The target is a phasin protein from the Telluria group.

Target sequence: MANPNMDGYWLAFSQAYFAADQERDYFEGLAKSSILEEDKIRFFQAALQLKGLVSQMESANAAAIDRFNKTSLKGPSDDTLATAKTLATAFAAKIAVTAKTQTAVTLTTKFLSEWTKLGAD

Starting binder sequence: DDEEEEELLEELADEIEERAQRYIDRFVKRFGRFMKGGDEWDIDRLRDLLQTVRGPIIKTLKERERLLRRYRRRRRRDDDD

Backbone model:
């Protein structure tokens, strides 16, 4: 139960999750405040894509936690934790300052892919 | 403009702190059940863990406020023209 690597994994995920969800909220706010219909559609579409990506991040994390709990360690290895911290910190820092819709979706899609692969180890 | 942004963020400091705490509370409510079957003990532990990253959360909220403000300032100037 008290595997400190599991705590670190949760902490890393929480930082990435928050950053992605705040990006979704940012575009949702821009969509609501935009006057031009093309801008409303662009920002709303980005917010919807991020909402789906955030939901997939939740699923990937749940699957990883379930698998870790079925191992003898009851948590990720030291190497897996180190990678999780690096991925989450880099993603959170970059997405927090990303204002372009395509860039935000691309960065989050890449993070989801890397996180899913990491949790499958 | 940097000086003006810093003054605005100082004026919003309490609100940003409250938003950070609300995020922590919401995250705990959403994910607390996955930590050890979702009993009260697991929820409190997750909350304690998230308090250790309050600083990064606040930093993210400040960056989001800066970006939103810069966007709205550009839109206001365009409307005035």
């Amino acid at each position: 139960m008290a595997n400190p690597n599991m705590d670190g994994y949760w902490l890393a995920f929480s930082q990435a999750y928050f950053a992605a969800d705040q990006e979704r909220d940012y575009f949702e706010g821009l969509a609501k405040s935009s006057i031009l219909e093309e801008d409303k559609i662009r920002f709303f579409q980005a917010a919807l894509q991020l909402k789906g990506l955030v939901s997939q991040m939740e699923s990937a994390n749940a699957a990883a936690i379930d698998r870790f709990n079925k191992t003898s360690l009851k948590g990720p290895s030291d190497d897996t934790l180190a990678t999780a911290k690096t991925l989450a910190t880099a993603f959170a820092a970059k997405i927090a300052v990303t204002a372009k819709t395509q860039t935000a979706v691309t960065l989050t899609t890449k993070f989801l892919s890397e996180w899913t692969k990491l949790g499958a180890d | 403009d940097d000086e003006e942004e810093e003054e605005l963020l100082e004026e919003l400091a309490d609100e940003i702190e409250e938003r950070a705490q609300r995020y922590i509370d919401r995250f705990v409510k959403r994910f607390g059940r996955f930590m050890k079957g979702g009993d009260e003990w697991d929820i409190d532990r997750l909350r304690d863990l998230l308090q250790t990253v309050r600083g990064p959360i606040i930093k993210t909220l400040k960056e989001r406020e800066r970006l939103l403000r810069r966007y709205r300032r550009r839109r206001r100037r365009d409307d005035d023209d």

All structures and outcomes described here were predicted by computation, and none has been checked by experiment.

## Trial 1

With Phe27→Glu/Leu68→Val/Tyr71→Thr, predicted affinity fell sharply, and the binder could not be placed reliably. On its first helix, Phe27 had nestled among target Trp10, Phe13, Ser14 and Tyr17, an aromatic patch probably ill suited to a charged glutamate. On its second helix, Leu68 had touched target Tyr26, while Tyr71 had met Leu30 and Phe43 and hydrogen-bonded to Ser34. The starting design remained the template.

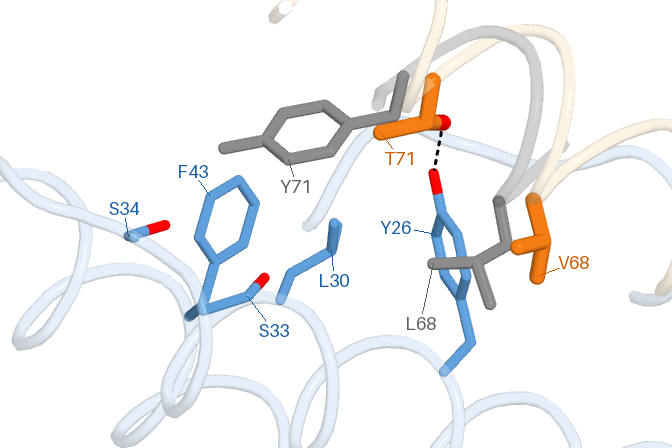
Tyr71→Thr and Leu68→Val near target Tyr26, Leu30, Ser34 and Phe43, with old side chains gray, new ones orange and target residues blue. Each close-up shows one of several predicted models, with close polar atoms joined by dashes; the description keeps to bonds found in a majority of the models.

## Trial 2

Tyr23→Arg was predicted to boost binding. On the binder's first helix, the tyrosine had rested against target Phe18 and hydrogen-bonded to the target backbone. Arginine kept the Phe18 contact, reached Gln22 and formed salt bridges with Asp21 and Asp25. Pairing with these acids probably outweighed the like charge of nearby target Arg24. This variant became the template.

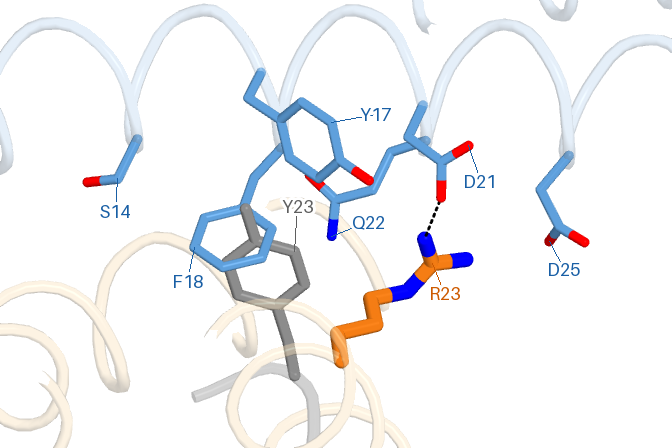
Tyr23→Arg beside target Phe18, Asp21, Gln22 and Asp25.

## Trial 3

Arg19→Val/Phe31→Asp/Arg45→Gln came out far behind in the prediction, with no dependable binding pose. Binder Arg19 had only grazed target Asp25, but Phe31 had lain against target Trp10, Phe13, Tyr17 and Glu58, and Arg45 had formed a salt bridge with target Asp7. Placing an acid among rings and beside a glutamate could be costly, as could losing the bridge.

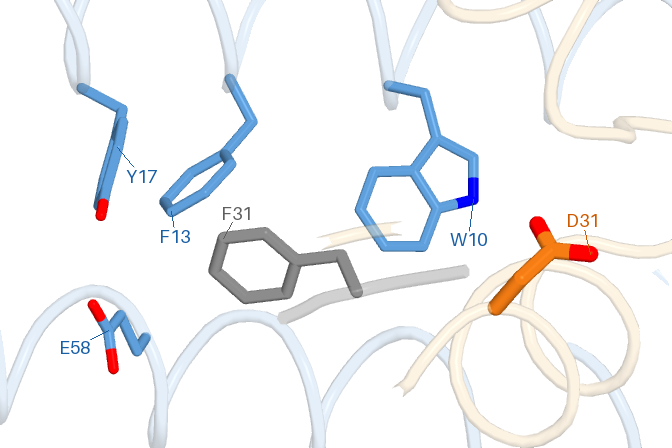
Phe31→Asp, overlaid on the earlier pose, with target Trp10, Phe13, Tyr17 and Glu58.

## Trial 4

Arg19→Glu/Ile24→Phe/Arg75→Lys was predicted to be severely damaging, and no trustworthy complex emerged. Binder Arg19 and Ile24 had merely brushed target Asp25 and Phe18, respectively, while Arg75 had touched target Ser33 and Ile35 and hydrogen-bonded to the Ser33 backbone. Charge repulsion at position 19 or crowding at 24 was conceivable, but these modest contacts did not explain so large a loss.

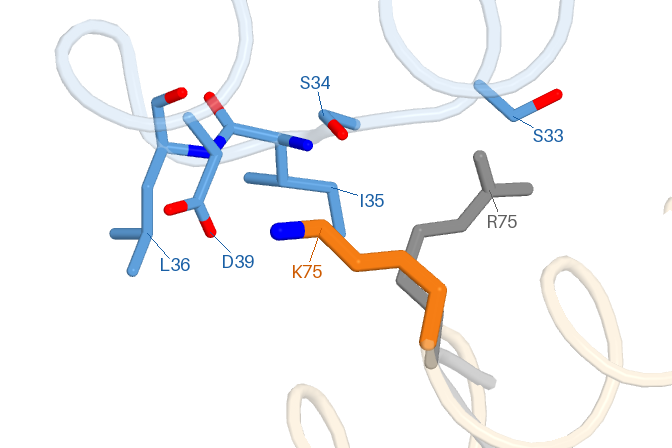
Arg75→Lys, overlaid on the earlier pose, near target Ser33, Ser34 and Ile35.

## Trial 5

Predicted affinity fell with Tyr71→His. Like the tyrosine, the histidine touched target Leu30 and Ser33 and hydrogen-bonded to Ser34. Elsewhere, binder Arg72 lost its hydrogen bond to target Ser33, while Val53 and Leu68 gained contact with target Gln15 and Tyr26, respectively. The smaller, more polar ring may have covered Leu30 less well, though the contacts gave no clear answer. The template kept Tyr71.

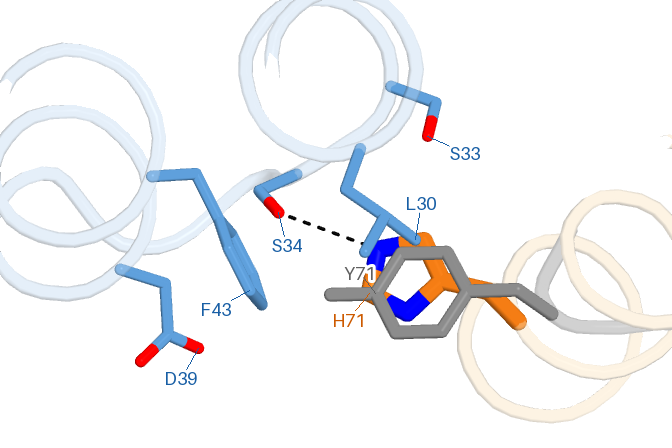
Tyr71→His facing target Leu30, Ser33 and Ser34.

## Trial 6

Lys36→Asn/Arg45→Glu/Arg64→His was predicted to diminish binding greatly, leaving the pose uncertain. Lys36, in the binder's loop, had had no lasting partner. Binder Arg64 had bridged to target Glu23, touched Tyr26 and hydrogen-bonded to the backbone of Ile95 and Ala96. Glutamate at binder position 45 would replace attraction to target Asp7 with repulsion, a plausible contributor that this trial could not isolate.

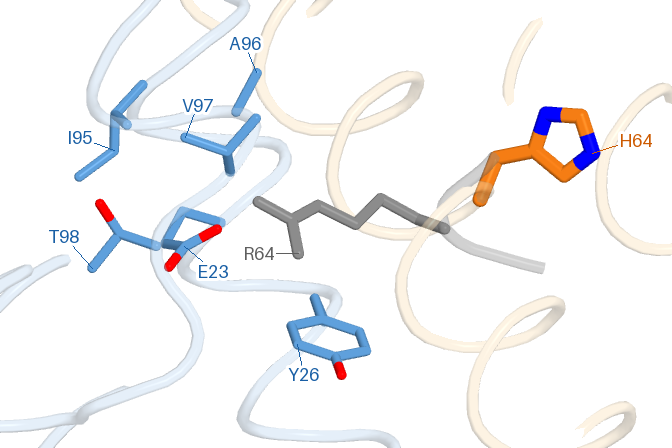
Arg64→His, overlaid on the earlier pose, near target Glu23, Tyr26, Ile95 and Ala96.

## Trial 7

Arg45→Met/Val53→Ala/Leu68→Arg finished well behind the template in the prediction. Binder Met45 held no steady contact in place of the bridge to target Asp7, and the small Ala53 no longer reached target Phe18. Binder Arg68 traded target Gly29 and Leu30 for Tyr26 and a salt bridge with Asp25, while Tyr71 lost its hydrogen bond to target Ser34. The new bridge evidently could not offset the losses.

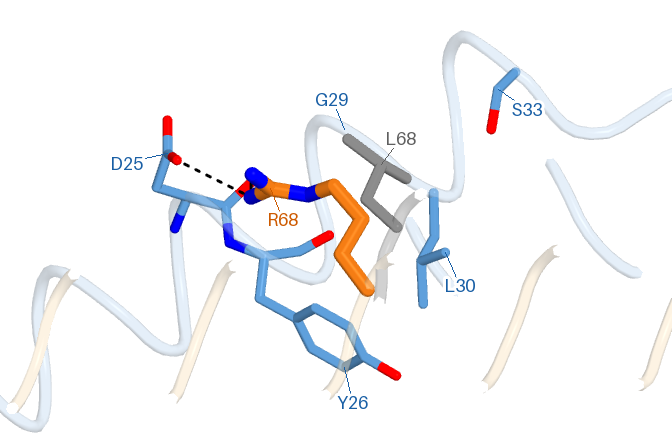
Leu68→Arg among target Asp25, Tyr26, Gly29 and Leu30.

## Trial 8

Arg45→Leu alone caused a steep fall in predicted affinity. On the binder's second helix, arginine had touched target Ala2 and paired with Asp7, whereas leucine found no stable partner. Binder Phe31 and Tyr71 also lost contact with target Tyr17 and Ser33, respectively. A positive charge near Asp7 therefore seemed important, consistent with the losses in the sets containing glutamine, glutamate or methionine here. The template kept Arg45.

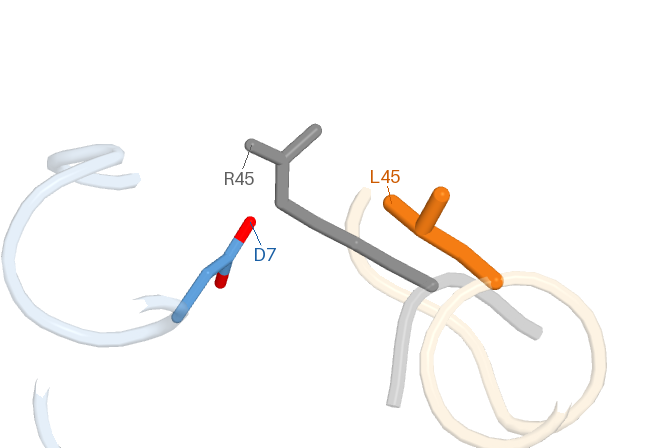
Arg45→Leu near target Asp7, with the old binder overlaid on the new pose.

## Trial 9

Arg64→His/Tyr71→His/Asp79→Leu came out ahead in the prediction and became the template. Binder His64 gave up arginine's salt bridge and backbone hydrogen bonds, but lay against target Gln22 and Tyr26 and hydrogen-bonded to Glu23. Binder His71 preserved the tyrosine's contacts. Near the binder's end, Leu79 settled against target Ile35, a hydrophobic partner that aspartate had scarcely reached. Since His71 alone had been unfavorable, the gain probably came from one or both of the other mutations, or from the combination.

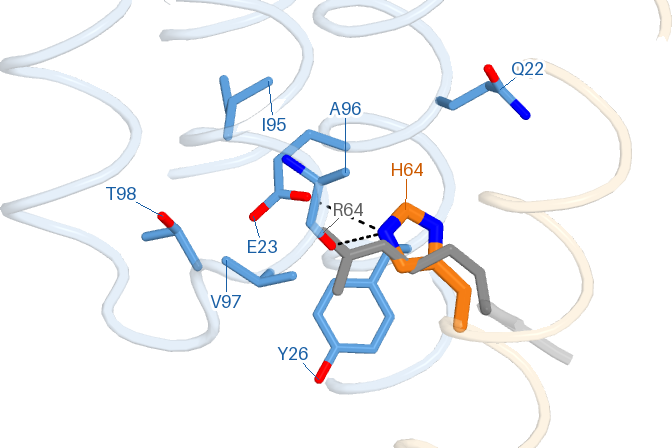
Arg64→His near target Gln22, Glu23, Tyr26 and Ala96.

## Trial 10

Arg23→Gln/Phe31→Val/Leu61→Tyr was predicted to be highly damaging, and the binder shifted on the target. Its neutral Gln23 still touched target Phe18 but lacked the bridges to Asp21 and Asp25. Binder Val31 met target Leu11 instead of Trp10, Tyr17 and Glu58, while Tyr61 reached target Tyr26. Removing both a charge and a well-placed ring may have loosened the first helix.

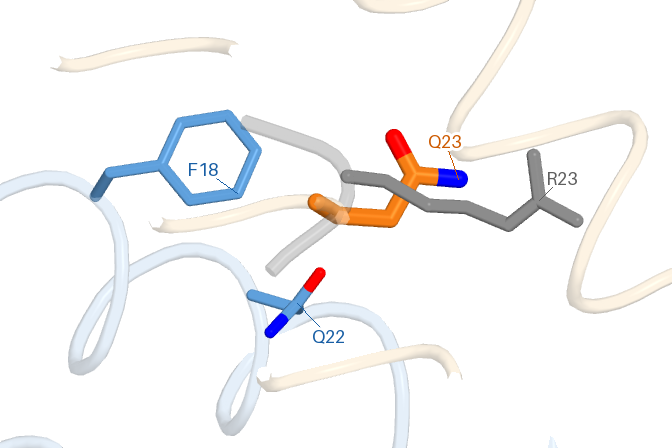
Arg23→Gln near target Phe18 and Gln22, with the old binder overlaid on the new pose.

## Trial 11

Ile24→Gln/Phe27→Tyr/Ile57→Leu lowered predicted affinity. Binder Tyr27 kept phenylalanine's partners and added a hydrogen bond to target Ser14, and Gln24 gained firmer contact with target Phe18. However, binder Leu57 lacked the earlier backbone hydrogen bond to target Gln22, and His64 lost its bond to target Glu23. Those losses, or the cost of burying polar groups against aromatic rings, may have outweighed the additions.

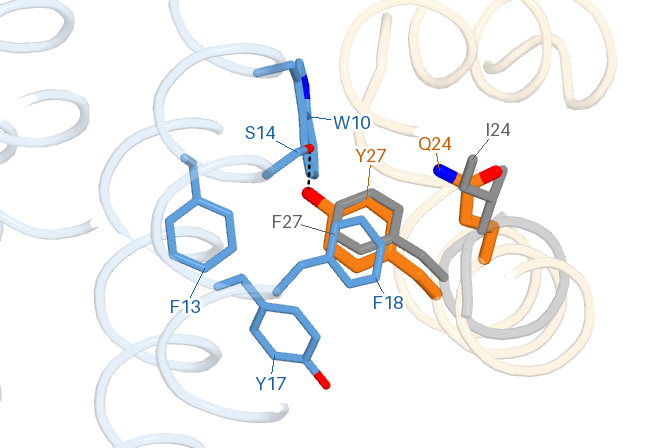
Phe27→Tyr and Ile24→Gln beside target Trp10, Phe13, Ser14, Tyr17 and Phe18.

## Trial 12

Arg30→Lys was predicted to be tolerated, with essentially no change. Either side chain on the binder's first helix lay against target Glu58 and formed a salt bridge with it, suggesting that a long, positive residue sufficed. The template retained arginine.

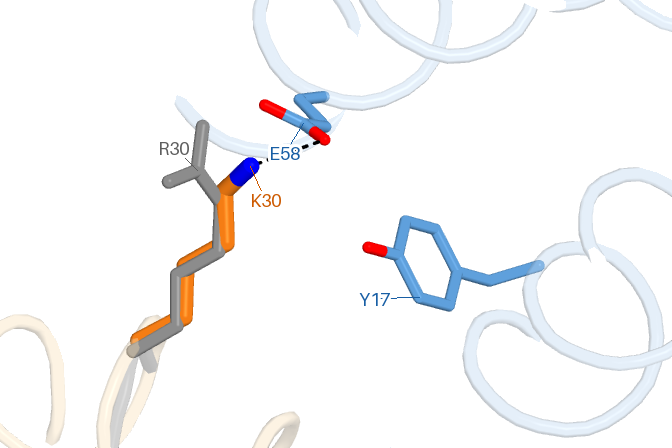
Arg30→Lys near target Tyr17 and Glu58.

## Trial 13

Predicted affinity rose with Met35→Tyr/Pro56→Arg/Glu63→Arg, and this variant became the template. In the binder's loop, Tyr35 kept methionine's contact with target Trp10 and added a hydrogen bond to Asp7. Binder Arg63 touched target Val97 and hydrogen-bonded to the Ala96 backbone, where glutamate had made no steady contact. Binder Arg56 only skimmed target Gln15, although replacing proline may have steadied the second helix. Each was a plausible contributor, but none was tried alone.

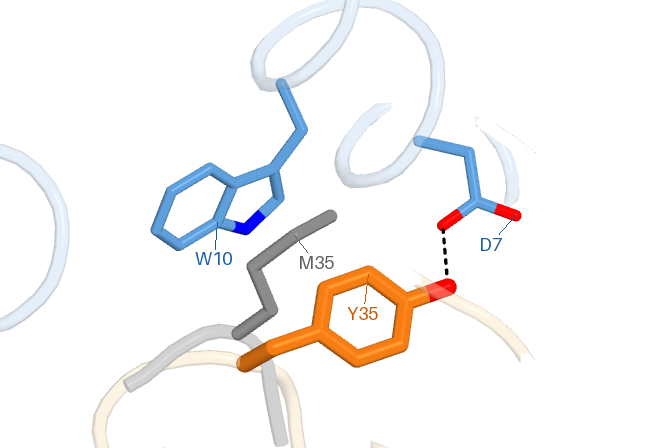
Met35→Tyr beside target Asp7 and Trp10.

## Trial 14

Arg75→Gln left predicted affinity about level. Binder Arg75 had touched target Ile35 and hydrogen-bonded to the Ser33 backbone; glutamine touched Ser34 and Ile35 and bonded to the Ile35 backbone instead. Positive charge thus appeared dispensable here. The template was unchanged.

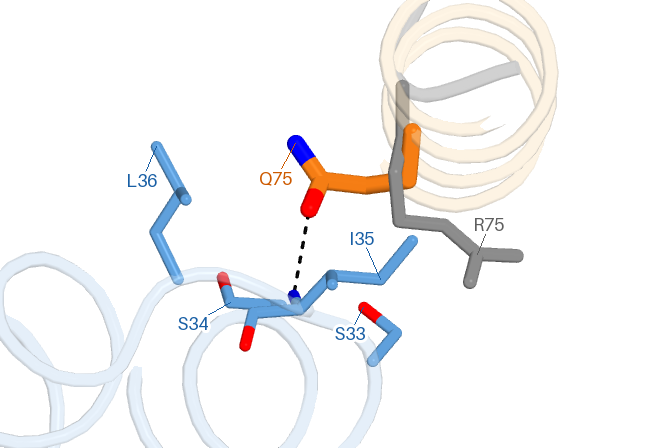
Arg75→Gln alongside target Ser33, Ser34 and Ile35.

## Trial 15

Leu49→Val/His64→Phe/Arg75→Leu was predicted to diminish binding drastically, and no reliable arrangement was found. Binder Leu49 had reached target Asp7 and Leu11, which the shorter valine might miss. The new side chains at binder positions 64 and 75 could not reproduce the hydrogen bonds to target Glu23 and the Ser33 backbone. Any of these changes could have contributed.

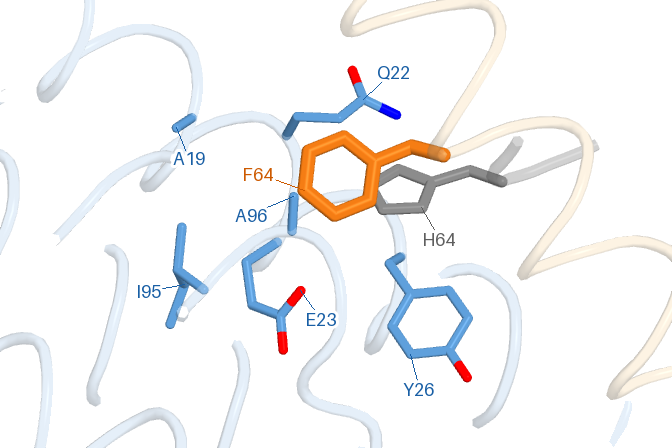
His64→Phe near target Gln22, Glu23 and Tyr26.

## Trial 16

In the prediction, Leu49→Phe/Val53→Phe/Leu68→Ser came out far behind, with a displaced pose. Binder Phe49 only grazed the target, Phe53 met target Gln15 instead of Phe18, and Ser68 lost leucine's hold on target Tyr26, Gly29 and Leu30. Binder Phe27 also parted from target Trp10 and Phe13. The bulky new rings may have pushed the binder aside while serine weakened its grip farther along.

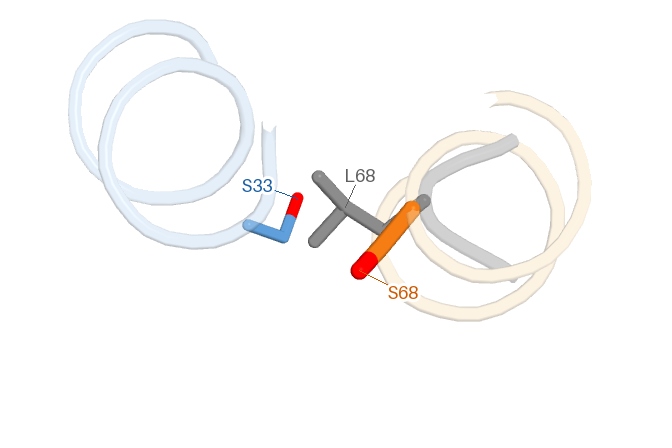
Leu68→Ser near target Ser33, with the old binder overlaid on the new pose.

## Trial 17

Phe27→Leu/Phe31→Trp/Leu79→Ile brought a large drop in predicted affinity. Binder Leu27 retained target Tyr17 and Phe18 but lost Trp10, Phe13 and Ser14. Binder Trp31 kept its aromatic partners but lost target Glu58, while Ile79 still touched target Ile35. The aromatic patch seemed to need a suitable shape as well as hydrophobicity, although the mutations were not separated.

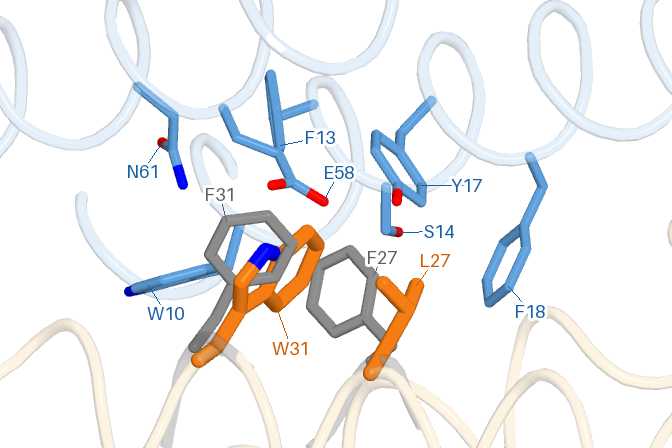
Phe31→Trp and Phe27→Leu among target Trp10, Phe13, Tyr17, Phe18 and Glu58.

## The final design

The template from trial 13 was the best overall, far ahead of the start in the prediction and with a confidently modelled interface. It carried Tyr23→Arg/Met35→Tyr/Pro56→Arg/Glu63→Arg/Arg64→His/Tyr71→His/Asp79→Leu.

Final binder sequence: DDEEEEELLEELADEIEERAQRRIDRFVKRFGRFYKGGDEWDIDRLRDLLQTVRGRIIKTLKRHERLLRRHRRRRRRDLDD

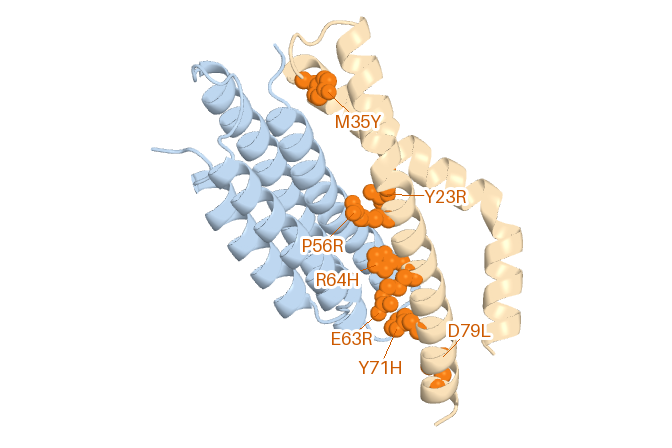
The final complex, with the target pale blue, the binder pale orange and side chains that differ from the start as orange spheres.

## What the target wants

The predictions favored an aromatic core, with binder Phe27, Phe31, Phe34 and Tyr35 gathered around target Trp10, and Phe27 and Phe31 also covering Phe13 and Tyr17. Along the binder's second helix, they favored aliphatic residues: Leu49 against target Leu11, Val53 and Ile57 against Phe18, Leu67 and Leu68 against Tyr26, and Leu79 against Ile35. These preferences rested on contacts and grouped mutations.

Single mutations gave firmer support for positive charges facing target acids: binder Arg23 for Asp21 and Asp25, arginine or lysine at 30 for Glu58, and Arg45, which had paired with Asp7, although Lys36 supplied that salt bridge in the final model. Hydrogen-bonding side chains suited binder positions 63, 64, 71 and 75, facing target Ala96, Glu23, Ser34 and the neighboring backbone, respectively. At 71, tyrosine beat histidine when compared alone.

The predictions argued against removing the charge at binder positions 23 or 45 and, less directly, against replacing the phenylalanines at 27 and 31, resizing 49 and 53, or giving up leucine at 68. An added hydrogen bond or salt bridge was no guarantee of a predicted gain when established contacts were lost with it.